# Antibody Fv variants against a bacterial cold shock domain-containing protein

Target, a bacterial cold shock domain-containing protein: MPHPGRERGLVKWFDRRKHYGFIVRAGKPEIYVHRSAIQGQRLPRPGDLVEFSVEESARGPAAVEVSLIATGAEAAA

Starting Fv, numbered sequentially along each chain: VH: QVQLQQWGAGLLKPSETLSLTCGVYGESFSDQFFSWVRQPPGKRLEWIGEINDDGDTNYHPSLKSRVTISLDMSKNQFSLNLTSVTAADTAVYFCARTFDFDSDKDSPWGQGTLVTVSS VL: DIQMTQSPSFVSASVGDRVTITCRASQGIDRALAWYQQKPGKAPKLVIYAASKLQSGVPSRFSGSGSGTEFTLTISSLQPEDFATYYCQHHYDTGSFGQGTKLEIK

Predicted starting complex, target first:
């Protein structure tokens, strides 16, 4: 269960050279995430389960305060 | 705590290649980005480029044709090569960790190296 | 390349004053902005990251705000050790700096 005002999704991809990626949300459009919005030392990898808030950005809705809930390996198990 | 120390030759003639090395101490390179920044005397900071732990580089467009940033994971070092220098390349050069998006940590910059290009 | 423009270029202020420095990006950069403090002969020191987050060890009188193209750094009550040059830097795709704002004692 996500905290109040937060959403959860799976990292689709994250381009470490270009500093952005996208998160898949159930029943909603994919959401943009920039490196500057990511919490923790681990950069997102495909399949990671993350929790985030949504704010408007120049590119539409963006994930902010993005935190890792489980890596792709942990979620698959 | 991450500490950066840098070294390399500080006096060059025009057309030579600037070569600086930065050692990273105290933490691994995993999921981190490291950069080179320069500051001509009395002028603004100028970002040169960055490298991540996968070896991916990103350079300022104005310098891209002359810059190579390299990583040596076995030595925990990264380096700057800037070819064909001119007097316009005279500056203090800093290495730094530029991934600051989730940083409670000390500011991890190198001590700076004055590079002078003279004829 | 994304250009960063700071204003003012120069501030003369007294201890205890509230100081605001602004930074404008030539295109939207979301919250991918940092503020640095640099004293003469020293490397820059990170003050604010992700537009509004205070770096560890930095006094709470420093704050940052903004997103998109407009950003501010505020010092709520200026102290003697705060006189320095301040730079904004984006990390949206490259890492360009603003031209700096020199903050001097009046």

All structures and binding effects described here are computed, not measured.

## 1. Heavy-chain D54E + light-chain Y92F

Heavy-chain D54 (CDR-H2) forms a salt bridge with target R16, while light-chain Y92 (CDR-L3) hydrogen-bonds to target Y32 and R59 and contacts H34. The variant scores above the starting design and becomes the current lead. The longer E54 keeps the bridge and also rests against R16. F92 gives up the hydroxyl's hydrogen bonds but retains H34, and light-chain D30 now pairs with target R59. This comparison cannot apportion credit between the mutations.

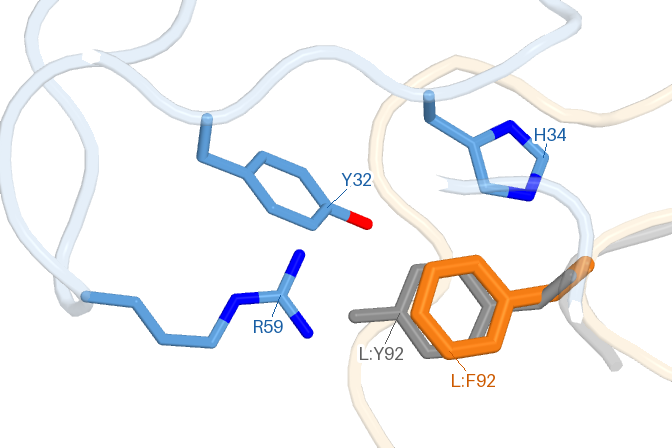
Light-chain Y92F, with the old side chain in gray, the new one in orange and target Y32, H34 and R59 in blue. Each close-up shows one of several predicted models, with close polar atoms joined by dashes; a bond that most other predictions lack is treated as absent in the text.

## 2. Light-chain G28L

G28 in CDR-L1 has only a backbone hydrogen bond to target R59. With leucine here, predicted affinity increases, and the mutation is carried forward. L28 preserves that bond and lies against target A58 and R59, probably adding nonpolar contact that glycine cannot supply.

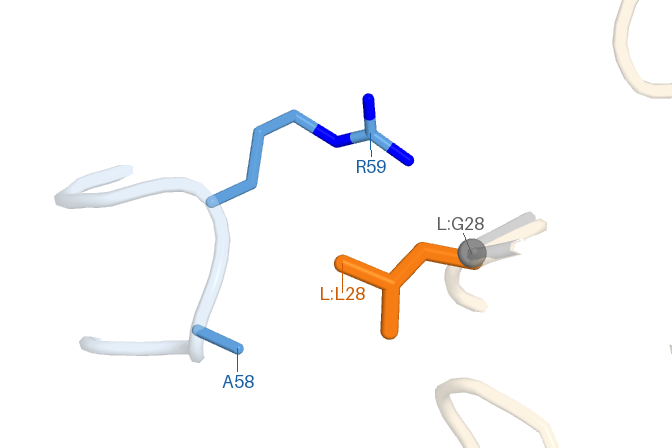
Light-chain G28L with target A58 and R59.

## 3. Heavy-chain N58D + light-chain H91A

Heavy-chain N58 (CDR-H2) hydrogen-bonds to the backbone and side chain of target R17; light-chain H91 (CDR-L3) grazes target H19, H34 and R35. This pair makes a poorer predicted binder and is discarded. D58 gains a salt bridge with R17 but loses the backbone bond, perhaps for lack of an amide donor, and A91 remains marginal. Either mutation could be responsible.

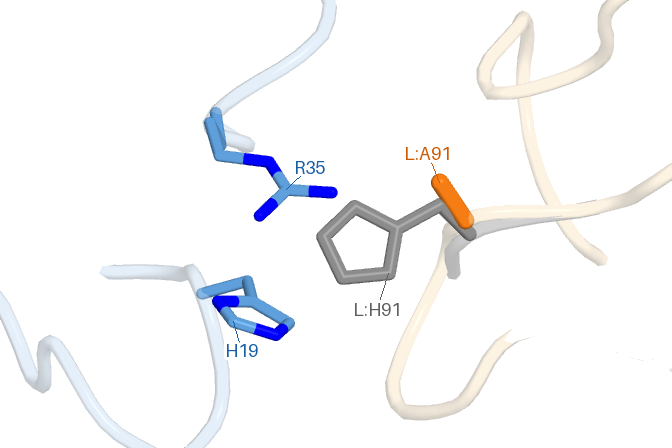
Light-chain H91A with target H19 and R35.

## 4. Heavy-chain D102Q

D102 in CDR-H3 makes only faint contact with target G40. The variant scores about level with the current lead, which stays in place. Q102 hydrogen-bonds to the target S36 backbone and meets I38 and Q39, yet these additions bring no evident benefit.

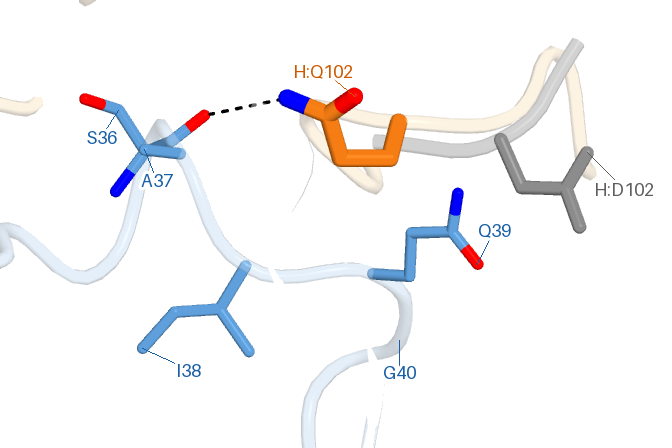
Heavy-chain D102Q near target S36 and I38 to G40, with the old binder overlaid on the new pose.

## 5. Heavy-chain T57Q

T57 in CDR-H2 makes a backbone hydrogen bond to target R17. Predicted affinity is essentially unchanged, and the mutation is not kept. Q57 finds no stable partner. Heavy-chain D31 loses its salt bridges to target R16 and R45, while heavy-chain E50 trades target H19 for R35 and heavy-chain F33 reaches target Q41. Gains and losses may cancel.

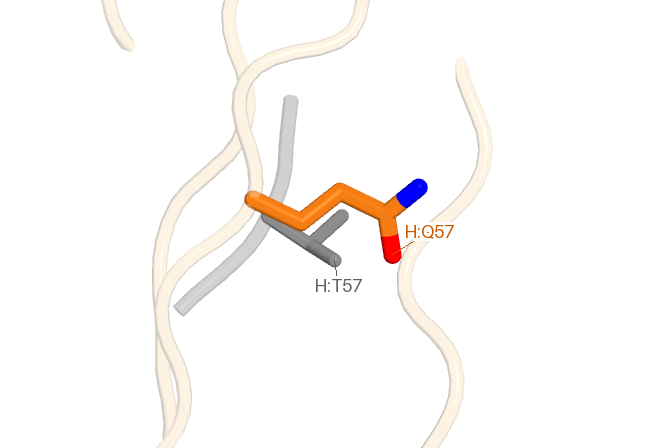
Heavy-chain T57Q, with the old binder overlaid on the new pose and no target residue close enough to draw.

## 6. Heavy-chain D102Q + light-chain D30L

Heavy-chain D102 skims target G40, and light-chain D30 (CDR-L1) forms a salt bridge with target R59. The combination scores roughly the same as the current lead and is set aside. Q102 now lies against target G40 and Q41, and L30 against Y32. The R59 bridge thus seems replaceable, possibly by nonpolar packing.

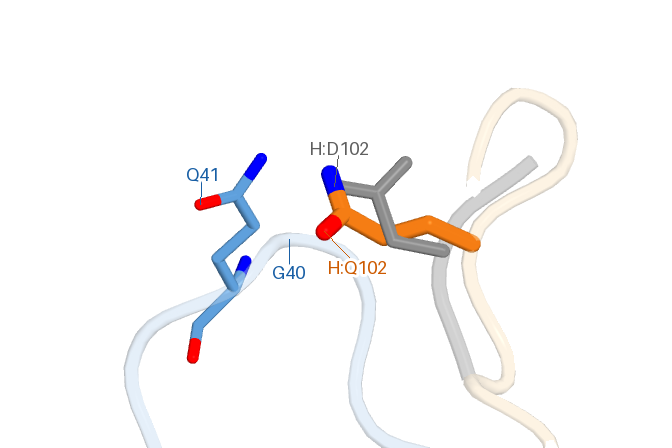
Heavy-chain D102Q with target G40 and Q41.

## 7. Light-chain F92Y

F92 sits against target H34 and R59, with a backbone hydrogen bond to H34. Restoring tyrosine decreases predicted affinity, so phenylalanine stays. Y92 recovers its hydrogen bonds to target Y32 and R59, but these may not repay the cost of taking a hydroxyl out of water. This reversion isolates Y92F from variant 1 and supports a contribution of its own.

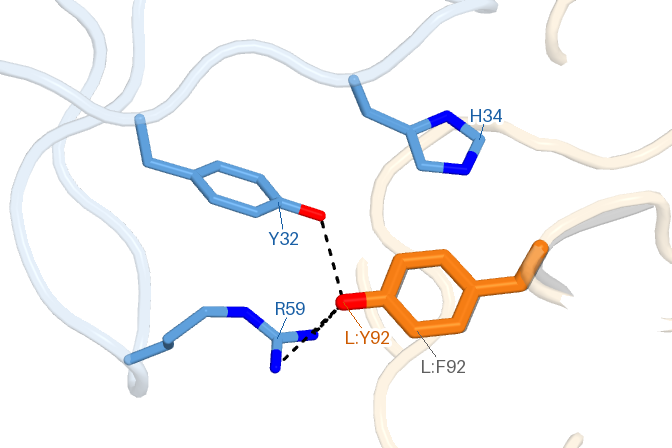
Light-chain F92Y with target Y32, H34 and R59.

## 8. Heavy-chain N58Y

N58 engages target R17 through hydrogen bonds. The tyrosine variant scores far below the current lead. Y58 contacts target R16, R17 and H19 and bonds to the R16 backbone, but heavy-chain E50, E54 and D56 lose contacts with that same patch. The large ring probably crowds its neighbors, and asparagine is retained.

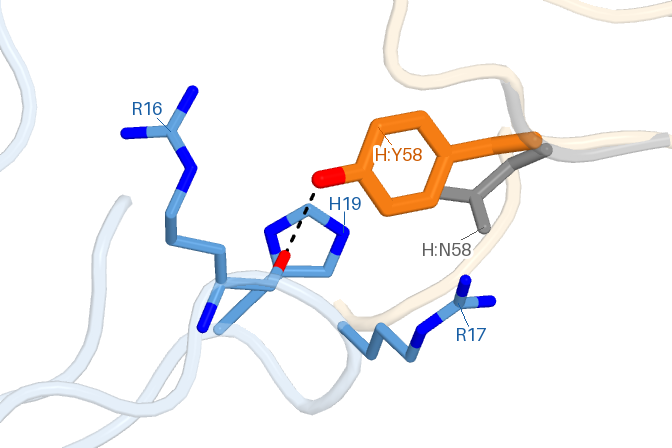
Heavy-chain N58Y near target R16, R17 and H19, with the old binder overlaid on the new pose.

## 9. Heavy-chain F33H

F33 in CDR-H1 nestles among target R16, H19, R35 and L43. Histidine gives a poorer predicted binder and is rejected. H33 keeps only L43, and heavy-chain D31 loses its salt bridges, although heavy-chain E54 picks up target R45. A smaller, more polar ring appears to fill this site less well.

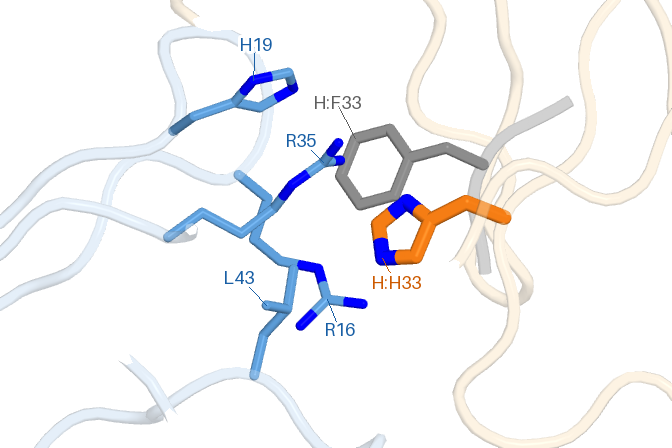
Heavy-chain F33H with target R16, H19, R35 and L43.

## 10. Light-chain D30H

D30 pairs with the positive charge of target R59. On mutation to histidine, predicted affinity decreases sharply, and the current lead stands. The complex cannot be modelled with confidence, so the new contacts are uncertain. Charge loss alone is an unlikely explanation, since leucine is tolerated in variant 6.

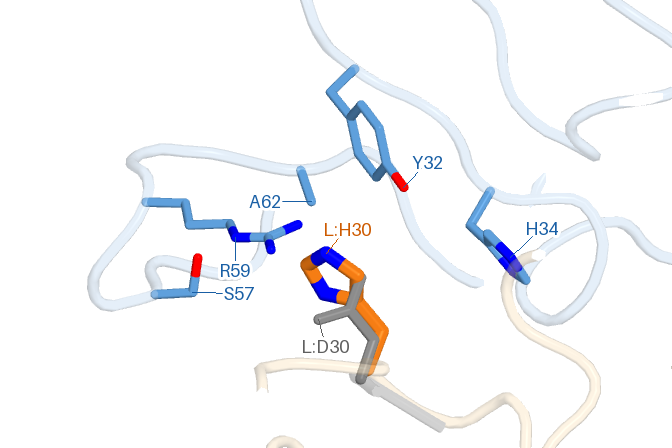
Light-chain D30H with target Y32, H34 and R59.

## 11. Heavy-chain D100I

D100 in CDR-H3 is only loosely in touch with target R35. The variant is a better predicted binder and becomes the current lead. I100 itself just brushes target Q41, but heavy-chain F99 and F101 gain backbone hydrogen bonds to Q41, and F99 meets target H19. Removing a poorly paired charge may help the loop settle.

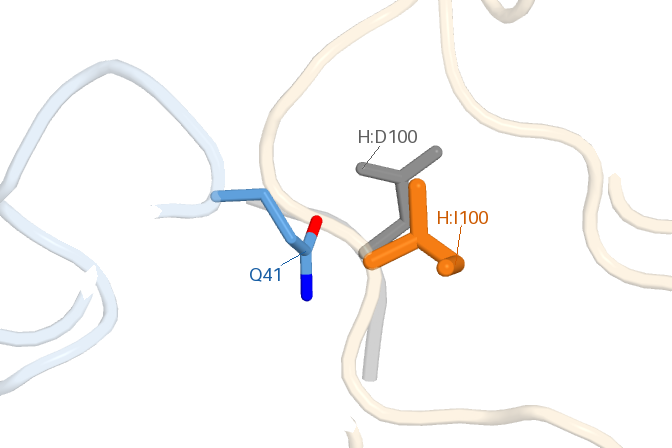
Heavy-chain D100I with target Q41.

## 12. Heavy-chain D53Y

D53 in CDR-H2 forms a salt bridge with target R16. Tyrosine makes a much poorer predicted binder and is dropped. Y53 has no lasting target contact, heavy-chain D31 also releases R16, and the CDR-H3 backbone bonds to target Q41 disappear. Heavy-chain D56 takes up R16 without rescuing the variant, suggesting that the acid's placement matters.

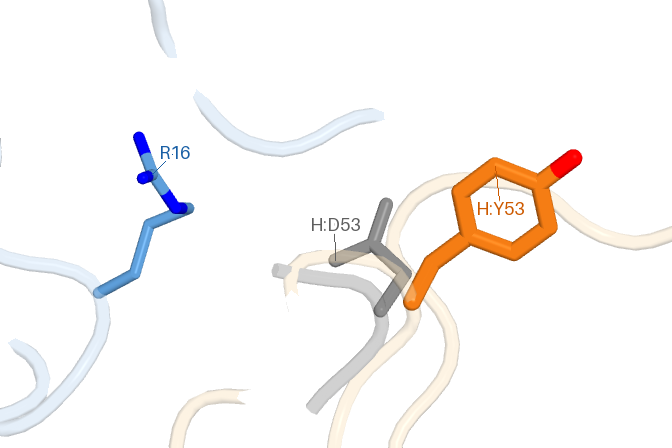
Heavy-chain D53Y with target R16.

## 13. Heavy-chain D31P

D31 in CDR-H1 bridges target R16 and R45, lies against R42 and L43, and hydrogen-bonds to the L43 backbone. The variant scores far below the current lead, so aspartate remains. P31 merely grazes target Q41, and CDR-H3 loses contacts too. Proline removes a charge suited to this basic patch and may also distort the loop.

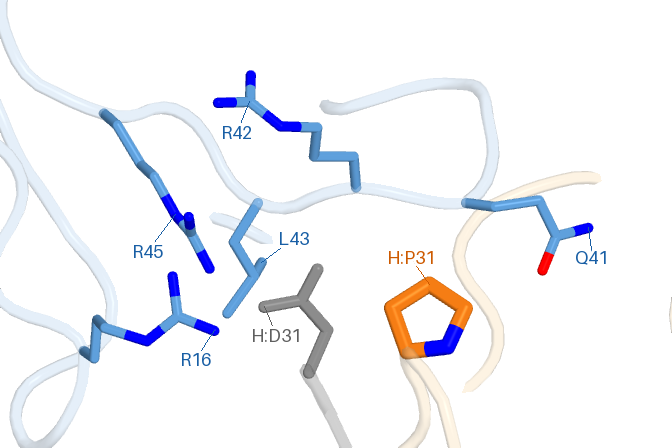
Heavy-chain D31P with target R16, Q41, R42, L43 and R45.

## 14. Heavy-chain I100P

I100 has only a glancing contact with target Q41. Predicted affinity increases with proline, which is carried forward. P100 sits against Q41, heavy-chain F33 regains target R16 and R35, and heavy-chain F99 gives up target H19 and Q41 while gaining L43. Like isoleucine, proline is uncharged, and its ring may additionally hold CDR-H3 in a favorable shape.

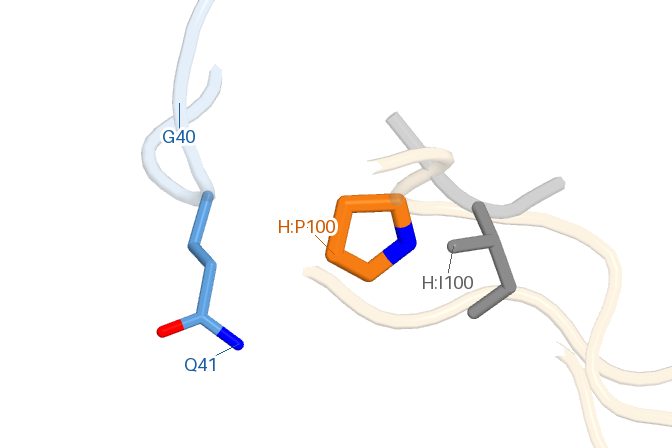
Heavy-chain I100P with target G40 and Q41.

## 15. Heavy-chain F99I

F99 in CDR-H3 rests on target R35 and L43. Isoleucine scores below the current lead and is not adopted. I99 makes no persistent contact, and heavy-chain P100 comes away from target Q41. The shorter, branched side chain probably lacks the aromatic ring's reach.

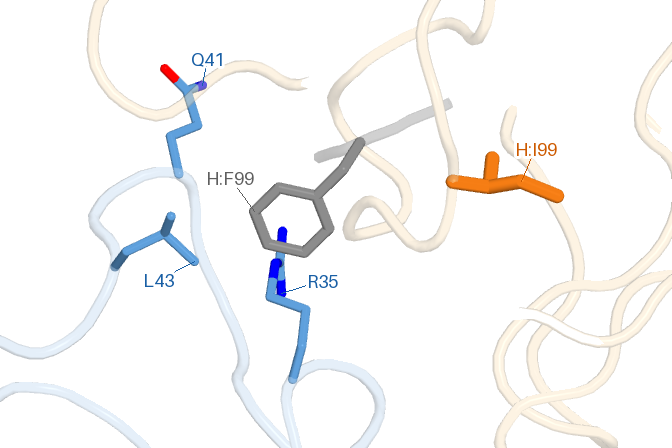
Heavy-chain F99I with target R35, Q41 and L43.

## 16. Light-chain A32F

A32 in CDR-L1 lightly touches target H34 and S36. A large decrease in predicted affinity follows, and alanine is kept. No reliable pose emerges; the ring may be too large for the available space, but the contacts cannot confirm this.

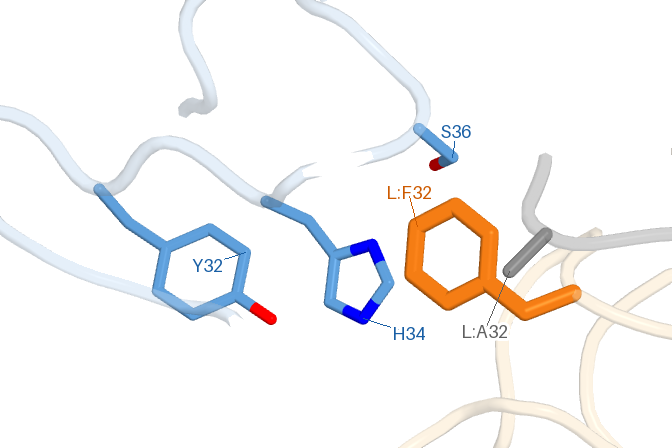
Light-chain A32F with target Y32, H34 and S36.

## 17. Light-chain R31A + F92L

R31 (CDR-L1) forms a salt bridge with target E55, while F92 lies against target H34 and R59 and makes backbone hydrogen bonds to H19 and H34. The variant is a poorer predicted binder and goes no further. A31 loses the bridge and only skims target S36; L92 retains just the H34 backbone bond. Lost charge pairing and lost aromatic packing could each contribute.

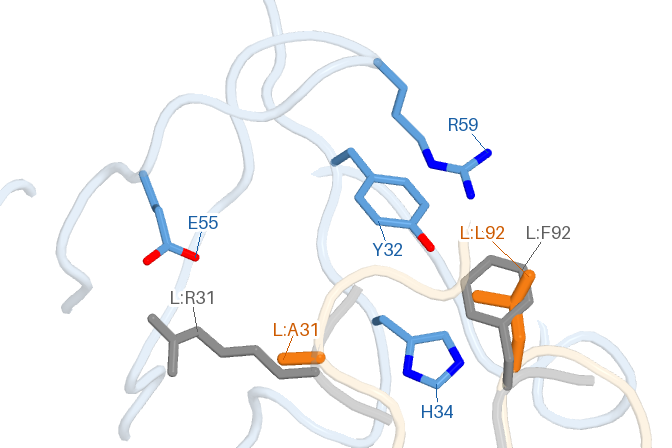
Light-chain R31A + F92L with target Y32, H34, E55 and R59.

## 18. Light-chain F92H

F92 presents its ring to target H34 and R59. With histidine, predicted affinity decreases, leaving the current lead unchanged. H92 preserves the backbone bonds to target H19 and H34 and the packing against H34, but loses R59. Together with the tyrosine result, this suggests a preference for a nonpolar aromatic ring.

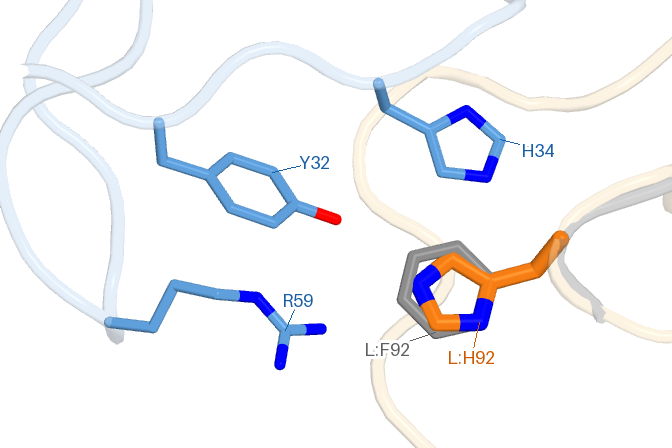
Light-chain F92H with target Y32, H34 and R59.

## Final design and target preferences

The best design, variant 14, carries heavy-chain D54E + D100P and light-chain G28L + Y92F. It is a far better predicted binder than the starting Fv, with a confidently modelled interface.

Final sequence: VH: QVQLQQWGAGLLKPSETLSLTCGVYGESFSDQFFSWVRQPPGKRLEWIGEINDEGDTNYHPSLKSRVTISLDMSKNQFSLNLTSVTAADTAVYFCARTFPFDSDKDSPWGQGTLVTVSS VL: DIQMTQSPSFVSASVGDRVTITCRASQLIDRALAWYQQKPGKAPKLVIYAASKLQSGVPSRFSGSGSGTEFTLTISSLQPEDFATYYCQHHFDTGSFGQGTKLEIK

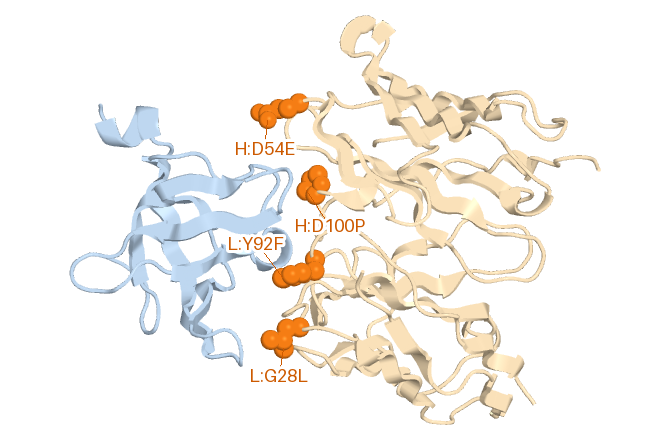
The final complex, with the target in pale blue, the binder in pale orange and side chains that differ from the start as orange spheres.

On the heavy chain, the predictions favor acids at 31 and 53 facing the target's basic R16/R45 patch, with E54 alongside, although its separate contribution is untested. They favor phenylalanine at 33 and 99 against target R35 and L43, a compact amide at 58 beside R17, and a nonpolar residue at 100 near Q41, with proline the best tried.

On the light chain, they favor leucine at 28 against target A58 and R59, phenylalanine at 92 against H34 and R59, and a small residue at 32. Light-chain D30 and R31 complement target R59 and E55, though neither salt bridge is shown to be essential.

The predictions argue against bulky rings at heavy-chain 53 and 58 or light-chain 32, proline at heavy-chain 31, isoleucine at heavy-chain 99, histidine at heavy-chain 33 or light-chain 30, and polar rings at light-chain 92. Extra contacts alone, as at heavy-chain 102, need not increase predicted affinity.